Fitting a minibinder to the strands of an OB-fold protein

A beta strand with a free edge poses a particular chemical problem. Its backbone groups need hydrogen-bond partners in the right register, while the neighboring side chains need a surface that fits them. At this site, many of those side chains were threonines, which are small, branched and partly polar. The target was a Zn-ribbon domain-containing OB-fold protein from Halobacteria, possibly just one domain of it.

Target sequence: MRSKPRDDGYDDLLDAAEAGEAYYLACENGHGSLPPRRSCPHCGSPELSEEPLPESGTVETYTTTQIAAPSFSAKTPYMTAVADFGPVRVTGIVRADPEEISVGMRVGLAVGRNTMTGNRMLTFHPR

Starting minibinder, 75 residues: GRYSDYVYVILQLSPDNPQVVRVPRRDILNLKEPLKVEVESEGNITAVFRKEGDRIFLETYLNGELISRSEIIIQ

Folding the sequences together gives this model.
Amino acid sequence: MRSKPRDDGYDDLLDAAEAGEAYYLACENGHGSLPPRRSCPHCGSPELSEEPLPESGTVETYTTTQIAAPSFSAKTPYMTAVADFGPVRVTGIVRADPEEISVGMRVGLAVGRNTMTGNRMLTFHPR
Amino acid sequence: GRYSDYVYVILQLSPDNPQVVRVPRRDILNLKEPLKVEVESEGNITAVFRKEGDRIFLETYLNGELISRSEIIIQ
């Protein structure tokens, strides 16, 4: 199994998040976005700046995956969530017991590793 | 946009790089028949929303083969 090549935008975000300096990109027109791109996905502006990501977000949707093909290199069941951090929505793997997760729950952002691949990924934990 | 008019749902292509699709909230809440959602990707990926009682499921197909089934919890 081969680790994926470095993606400067995404891996730079992961580096920052591990250092406690997670960020999102703000465009000149006030839109926040992630993952990092060269232009704003909402308006196309190339004028982007890094802004500190708020310390916590609110879970809007989560999913529990019961079945996954072996080609996804994932151990089931696992949970993912979309959390609203205010200026931006962030997707990540939920690091909590199924009984602890709920829509409306506050979560903090961290970086974890997929035990099957060793690849880093964004994770959520209860706050 | 009016974010409350949409549900942001995770497409389970990989735990390492999940993708998000946006679906009108009323389409999900009033689901009568399975709903196929076009996925912008390099492959033949189909996402199908299916309601079973009060529970909502997302089934993801690659080249016609079911590769993931997830229960979706929304507000």

Nothing was measured in a lab: all structures were computed, and each effect was judged from the predicted interface.

At the start, the binder's sixth strand paired with the target's backbone from Y62 to A69. Its first strand lay across target T80, V82 and T91, and its D16 loop reached target N114, T117 and N119. A script chose the mutations, always in the binder, and each variant was built on and compared with the best design so far, the current lead.

After P18L, the binder was predicted to gain affinity over the starting design. In the second strand, proline had only grazed target T91, whereas leucine packed against target M121. Nearby, the backbone of binder P15 left target A74 and gained a hydrogen bond to target N114. The longer nonpolar side chain probably reached surface that proline could not, though removing the ring may also have relaxed the backbone. This became the current lead.

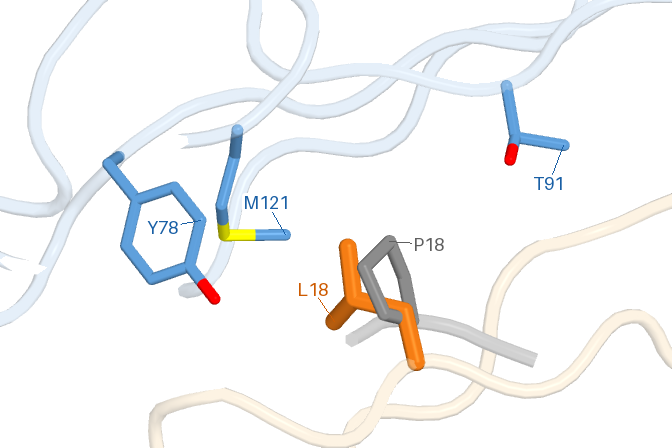
P18L beside target Y78, T91 and M121, with the old side chain in gray, the new one in orange and target residues in blue. Here and below, any dashes link polar atoms that lie close in one sampled model; the text follows the consensus of the predictions, so the two can differ.

For D16E/I67F, the computed verdict was an impaired binder. The loop aspartate had hydrogen-bonded to target N114, T117 and N119, but glutamate merely brushed N119, and the bond from binder P15 vanished too. In the sixth strand, phenylalanine kept isoleucine's contacts with target A69 and F72. The likelier culprit was therefore D16E, whose extra methylene may have pushed the carboxylate out of position. Both mutations were dropped.

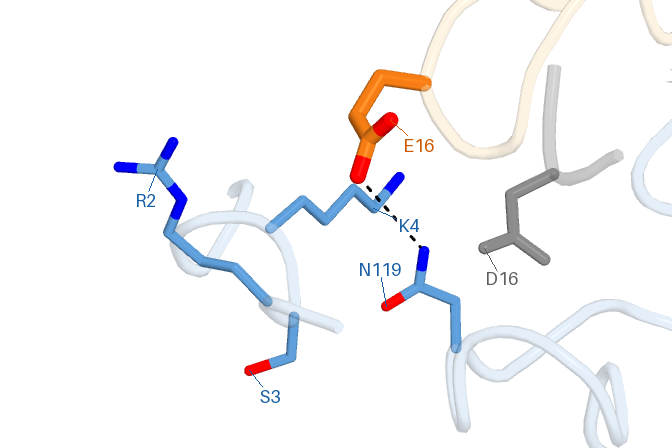
D16E with target R2, S3, K4 and N119, the old binder overlaid on the new pose.

The N17R/L18M variant was predicted to bind more tightly than the current lead, and replaced it. Neither residue at position 17 made steady contact. Methionine at 18 traded target M121 for T80 and I93, suggesting that a flexible nonpolar chain could settle elsewhere in the same patch, though its effect could not be separated from the arginine's.

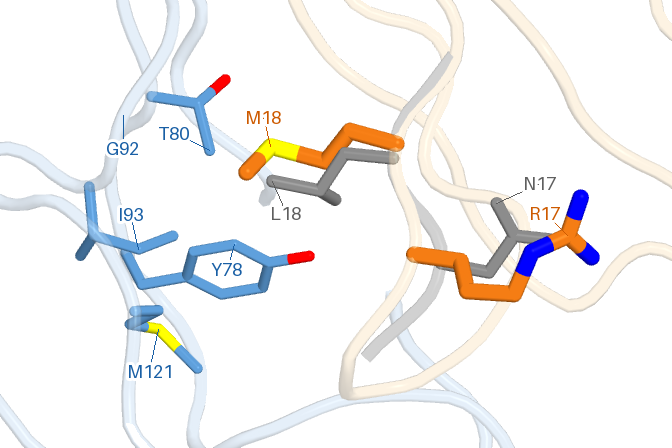
N17R/L18M with target Y78, T80, G92, I93 and M121.

After R2H, predicted affinity was about level with the current lead. Neither side chain at this loop position touched the target consistently, so there was little to gain or lose. Arginine stayed.

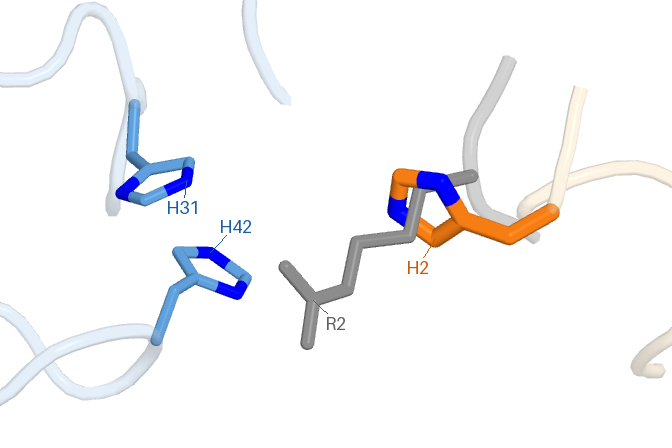
R2H with target H31 and H42.

For V20A/E71H, the prediction was a poorer binder, and the pair was discarded. Alanine in the second strand skimmed target T91 as valine had, and histidine in the sixth kept the backbone pairing with target T64. The contacts did not explain the decline, although alanine generally supports a strand less well than valine.

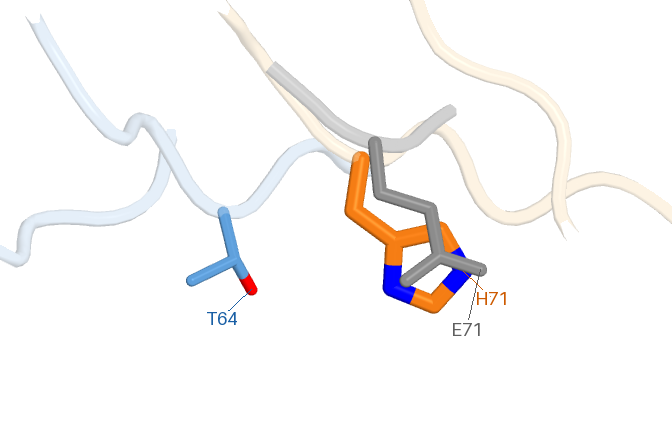
E71H beside target T64.

The V7H/I10M variant was predicted to bind less tightly than the current lead and was not kept. Position 7, in the first strand, stayed marginal to target T61. Isoleucine at 10 had covered target T80, A81, V82 and T91, while methionine held only T80 and T91. A compact side chain may have suited this stretch of sheet better than a long, flexible one.

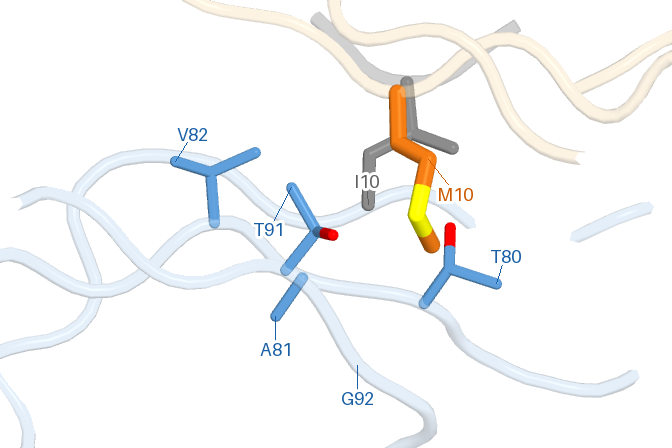
I10M with target T80, A81, V82, T91 and G92.

After Y8F/S68A/E71A/Q75S, the model showed a loss in affinity. Phenylalanine at 8, in the first strand, kept the backbone bond to target T61 and the packing on R89, but lost V82. Serine at the binder's tail largely gave up glutamine's contact with target V103. The two alanines changed little, with position 71 still paired to target T64. Thinner packing may have contributed, but no single mutation could be blamed, and none was retained.

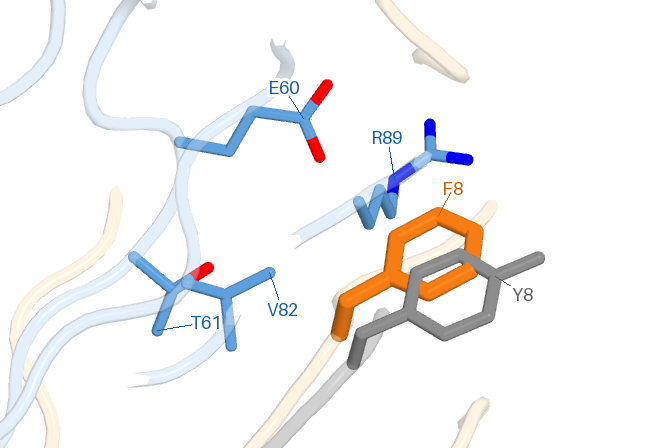
Y8F with target E60, T61, V82 and R89.

For Q19V/I73H/I74F/Q75N, the computed verdict was an improved binder, and all four were carried forward. Histidine at 73 preserved both backbone pairing and packing with target Y62, and asparagine at 75 still lay against target V103. Phenylalanine at 74 exchanged packing on target T61 for light touches on E60, T61 and V103. The contacts offered no clear reason for the gain. Valine at 19 made no steady contact, but might have helped stabilize the second strand.

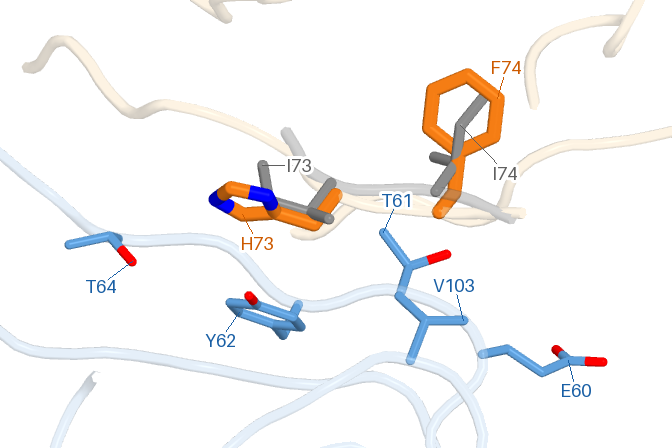
I73H/I74F with target E60, T61, Y62, T64 and V103.

The V7F/S68D variant was predicted to bind far less tightly than the current lead and was rejected. Phenylalanine hardly touched target T61, aspartate only skirted target T65, I67 and A68, and binder Y8 lost target V82. Such small changes did not account for so large a drop. A charge beside the paired strands, or extra bulk at 7, might have been costly.

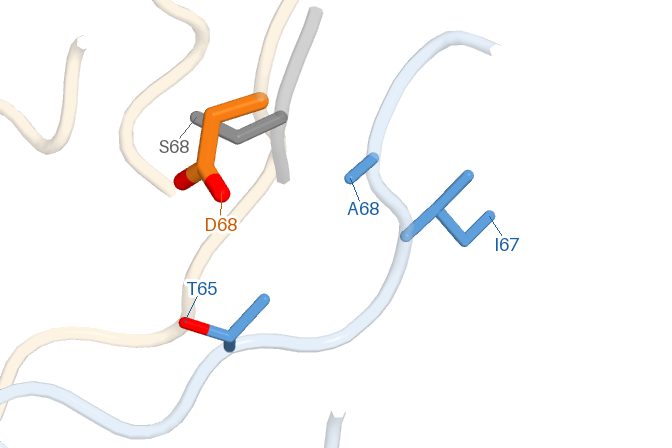
S68D beside target T65, I67 and A68.

After M18L/L66H/I72L, the binder showed a predicted gain in affinity and became the current lead. Methionine at 18 had by then been packing only on target I93, and the restored leucine reached T80, G92 and M121. In the sixth strand, position 66 lost a faint touch on target A69, and 72 loosened from target T63. Elsewhere, binder Q12 hydrogen-bonded to the backbone of target F72, binder L62 packed on that residue, and binder S68 met target A68. Since swaps in both directions at 18 had accompanied gains, the benefit may have come from this wider settling.

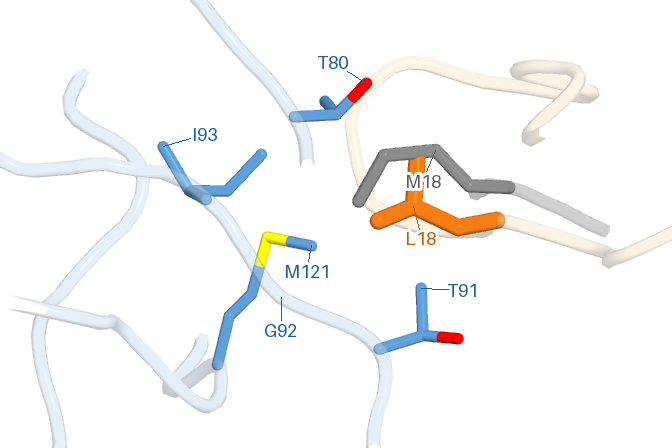
M18L with target T80, T91, G92, I93 and M121.

For Y8H/R69M, the modelled verdict was an equivalent binder, so the current lead stood. Histidine kept tyrosine's contacts with target T61, V82 and R89. Methionine kept the sixth strand's pairing with target Q66 and I67 and added packing on Q66. Arginine's charge appeared dispensable here.

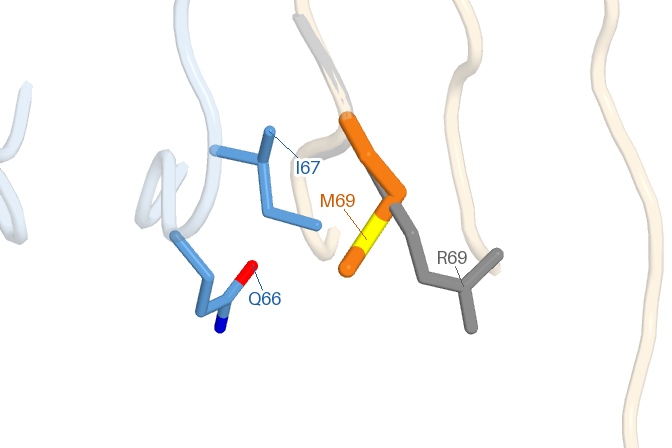
R69M beside target Q66 and I67.

The L13Y/I45V/T46I/I67L variant was predicted to bind about as tightly as the current lead and was not adopted. Positions 45 and 46, in the fourth strand, had no steady target contact, and 13 stayed at the fringe of target F72. Leucine at 67 lost packing on target A69 but kept the backbone pairing and the contact with F72. Binder Q12 lost its bond to target F72, and binder L18 slipped from target T80 and G92, without evident cost.

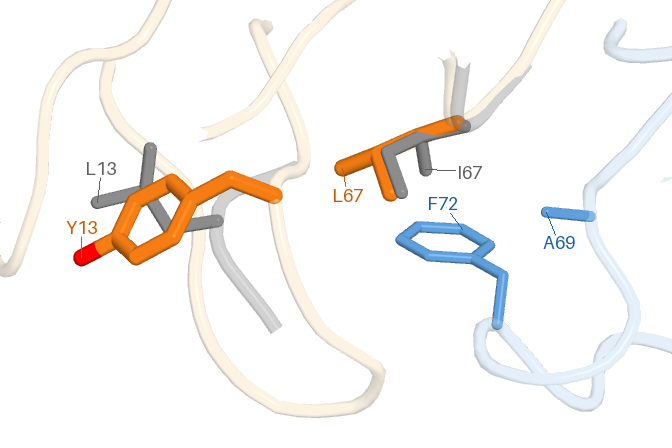
L13Y/I67L with target A69 and F72.

After S4T/S14A/L62F/E71R, predicted affinity was on a par with the current lead, which stayed unchanged. Positions 4 and 14 were peripheral. Phenylalanine at 62, in the fifth strand, packed on target F72 as leucine had, and reversing the charge at 71 left the pairing with target T64 intact. Binder D16 lost its bond to target N114 but gained packing on M121, while binder H73 gained a bond to target Y62, so these shifts may have cancelled.

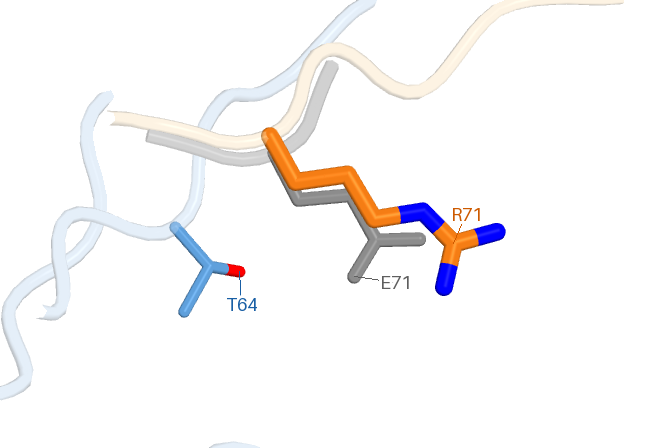
E71R beside target T64.

For R69Q/H73Y, the prediction was a comparable binder, and neither mutation was kept. Position 69 still paired with target Q66 and I67, and 73 with target Y62, each retaining its packing. Backbone hydrogen bonds can survive many side-chain swaps, which probably explained the tolerance.

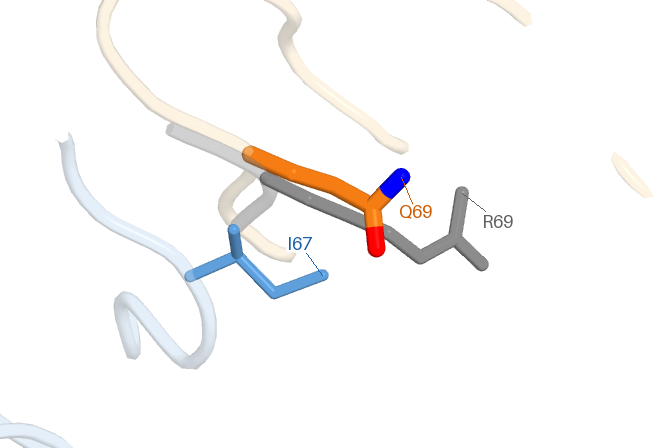
R69Q beside target I67.

The I10P/E71S variant was predicted to bind more tightly than the current lead and took its place. Proline gave up target T91, kept T80, A81 and V82, and added T61 and T63. It often disrupts strands, but here its compact ring seemed to fit among the threonines. Serine kept the pairing with target T64 and added hydrogen bonds to that residue's backbone and to target Q66, plausibly because its short hydroxyl side chain sat close to the strand. Either mutation could have driven the gain, which came even as binder Y8 lost target V82.

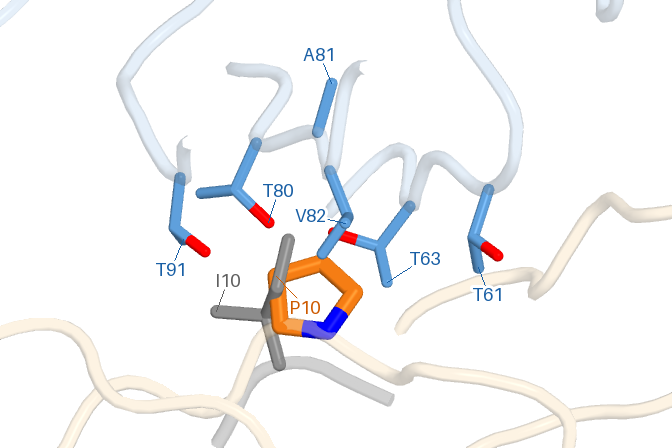
I10P with target T61, T63, T80, A81, V82 and T91.

After Y8D/L58N/H73L/N75Y, the binder showed a predicted loss in affinity, and the mutations were dropped. Aspartate formed a salt bridge with target R89, tyrosine at 75 extended the backbone pairing to target E60, and leucine at 73 held on to target Y62. However, position 58 in the fifth strand lost its light touch on target T63, binder L62 left target F72, binder S68 left target A68, and binder S71 lost its added bond to target T64. Those losses, or a polar asparagine unsettling the binder's core, may have outweighed the new contacts.

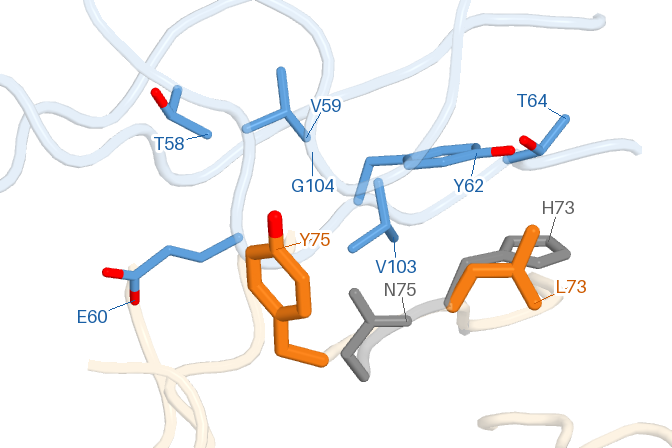
H73L/N75Y with target T58, V59, E60, Y62, T64, V103 and G104.

The best design overall was thus the lead produced by I10P/E71S. It also carried N17R, P18L, Q19V, L66H, I72L, I73H, I74F and Q75N, and was predicted to bind far better than the start, with a confidently modelled interface.

Final sequence: GRYSDYVYVPLQLSPDRLVVVRVPRRDILNLKEPLKVEVESEGNITAVFRKEGDRIFLETYLNGEHISRSSLHFN

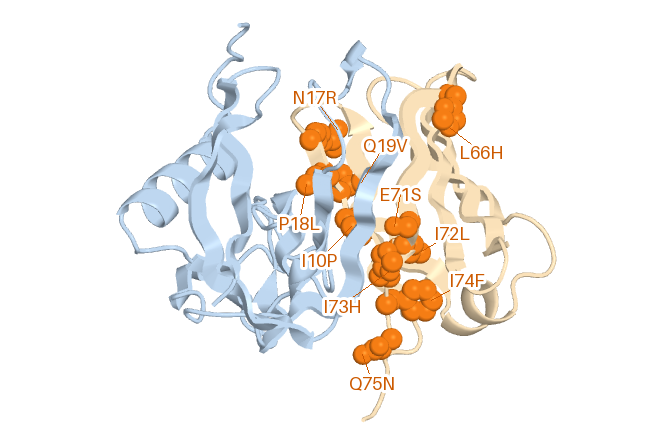
The final complex, with the target in pale blue, the binder in pale orange and side chains that differ from the start as orange spheres.

For this target, the predictions favored a binder strand paired through positions 67, 69, 71 and 73 with the target's Y62 to A69 edge. Side chains there were fairly free to vary, though serines at 70 and 71 supplied extra hydrogen bonds. Across the sheet, the models favored compact proline or isoleucine at binder position 10, leucine or methionine at 18, and tyrosine or histidine at 8 against target R89. Nonpolar side chains at binder 62 and 67 covered target F72, binder Q12 bonded to target Y78, and a short aspartate at 16 fitted the target's N114, T117 and N119 cluster.

The predictions argued against lengthening that aspartate, placing methionine at 10 and, most strongly, combining phenylalanine at 7 with aspartate at 68. Each was tested alongside another change, so these cautions remain provisional. A new salt bridge or longer strand pairing did not ensure a better prediction when the rest of the interface loosened.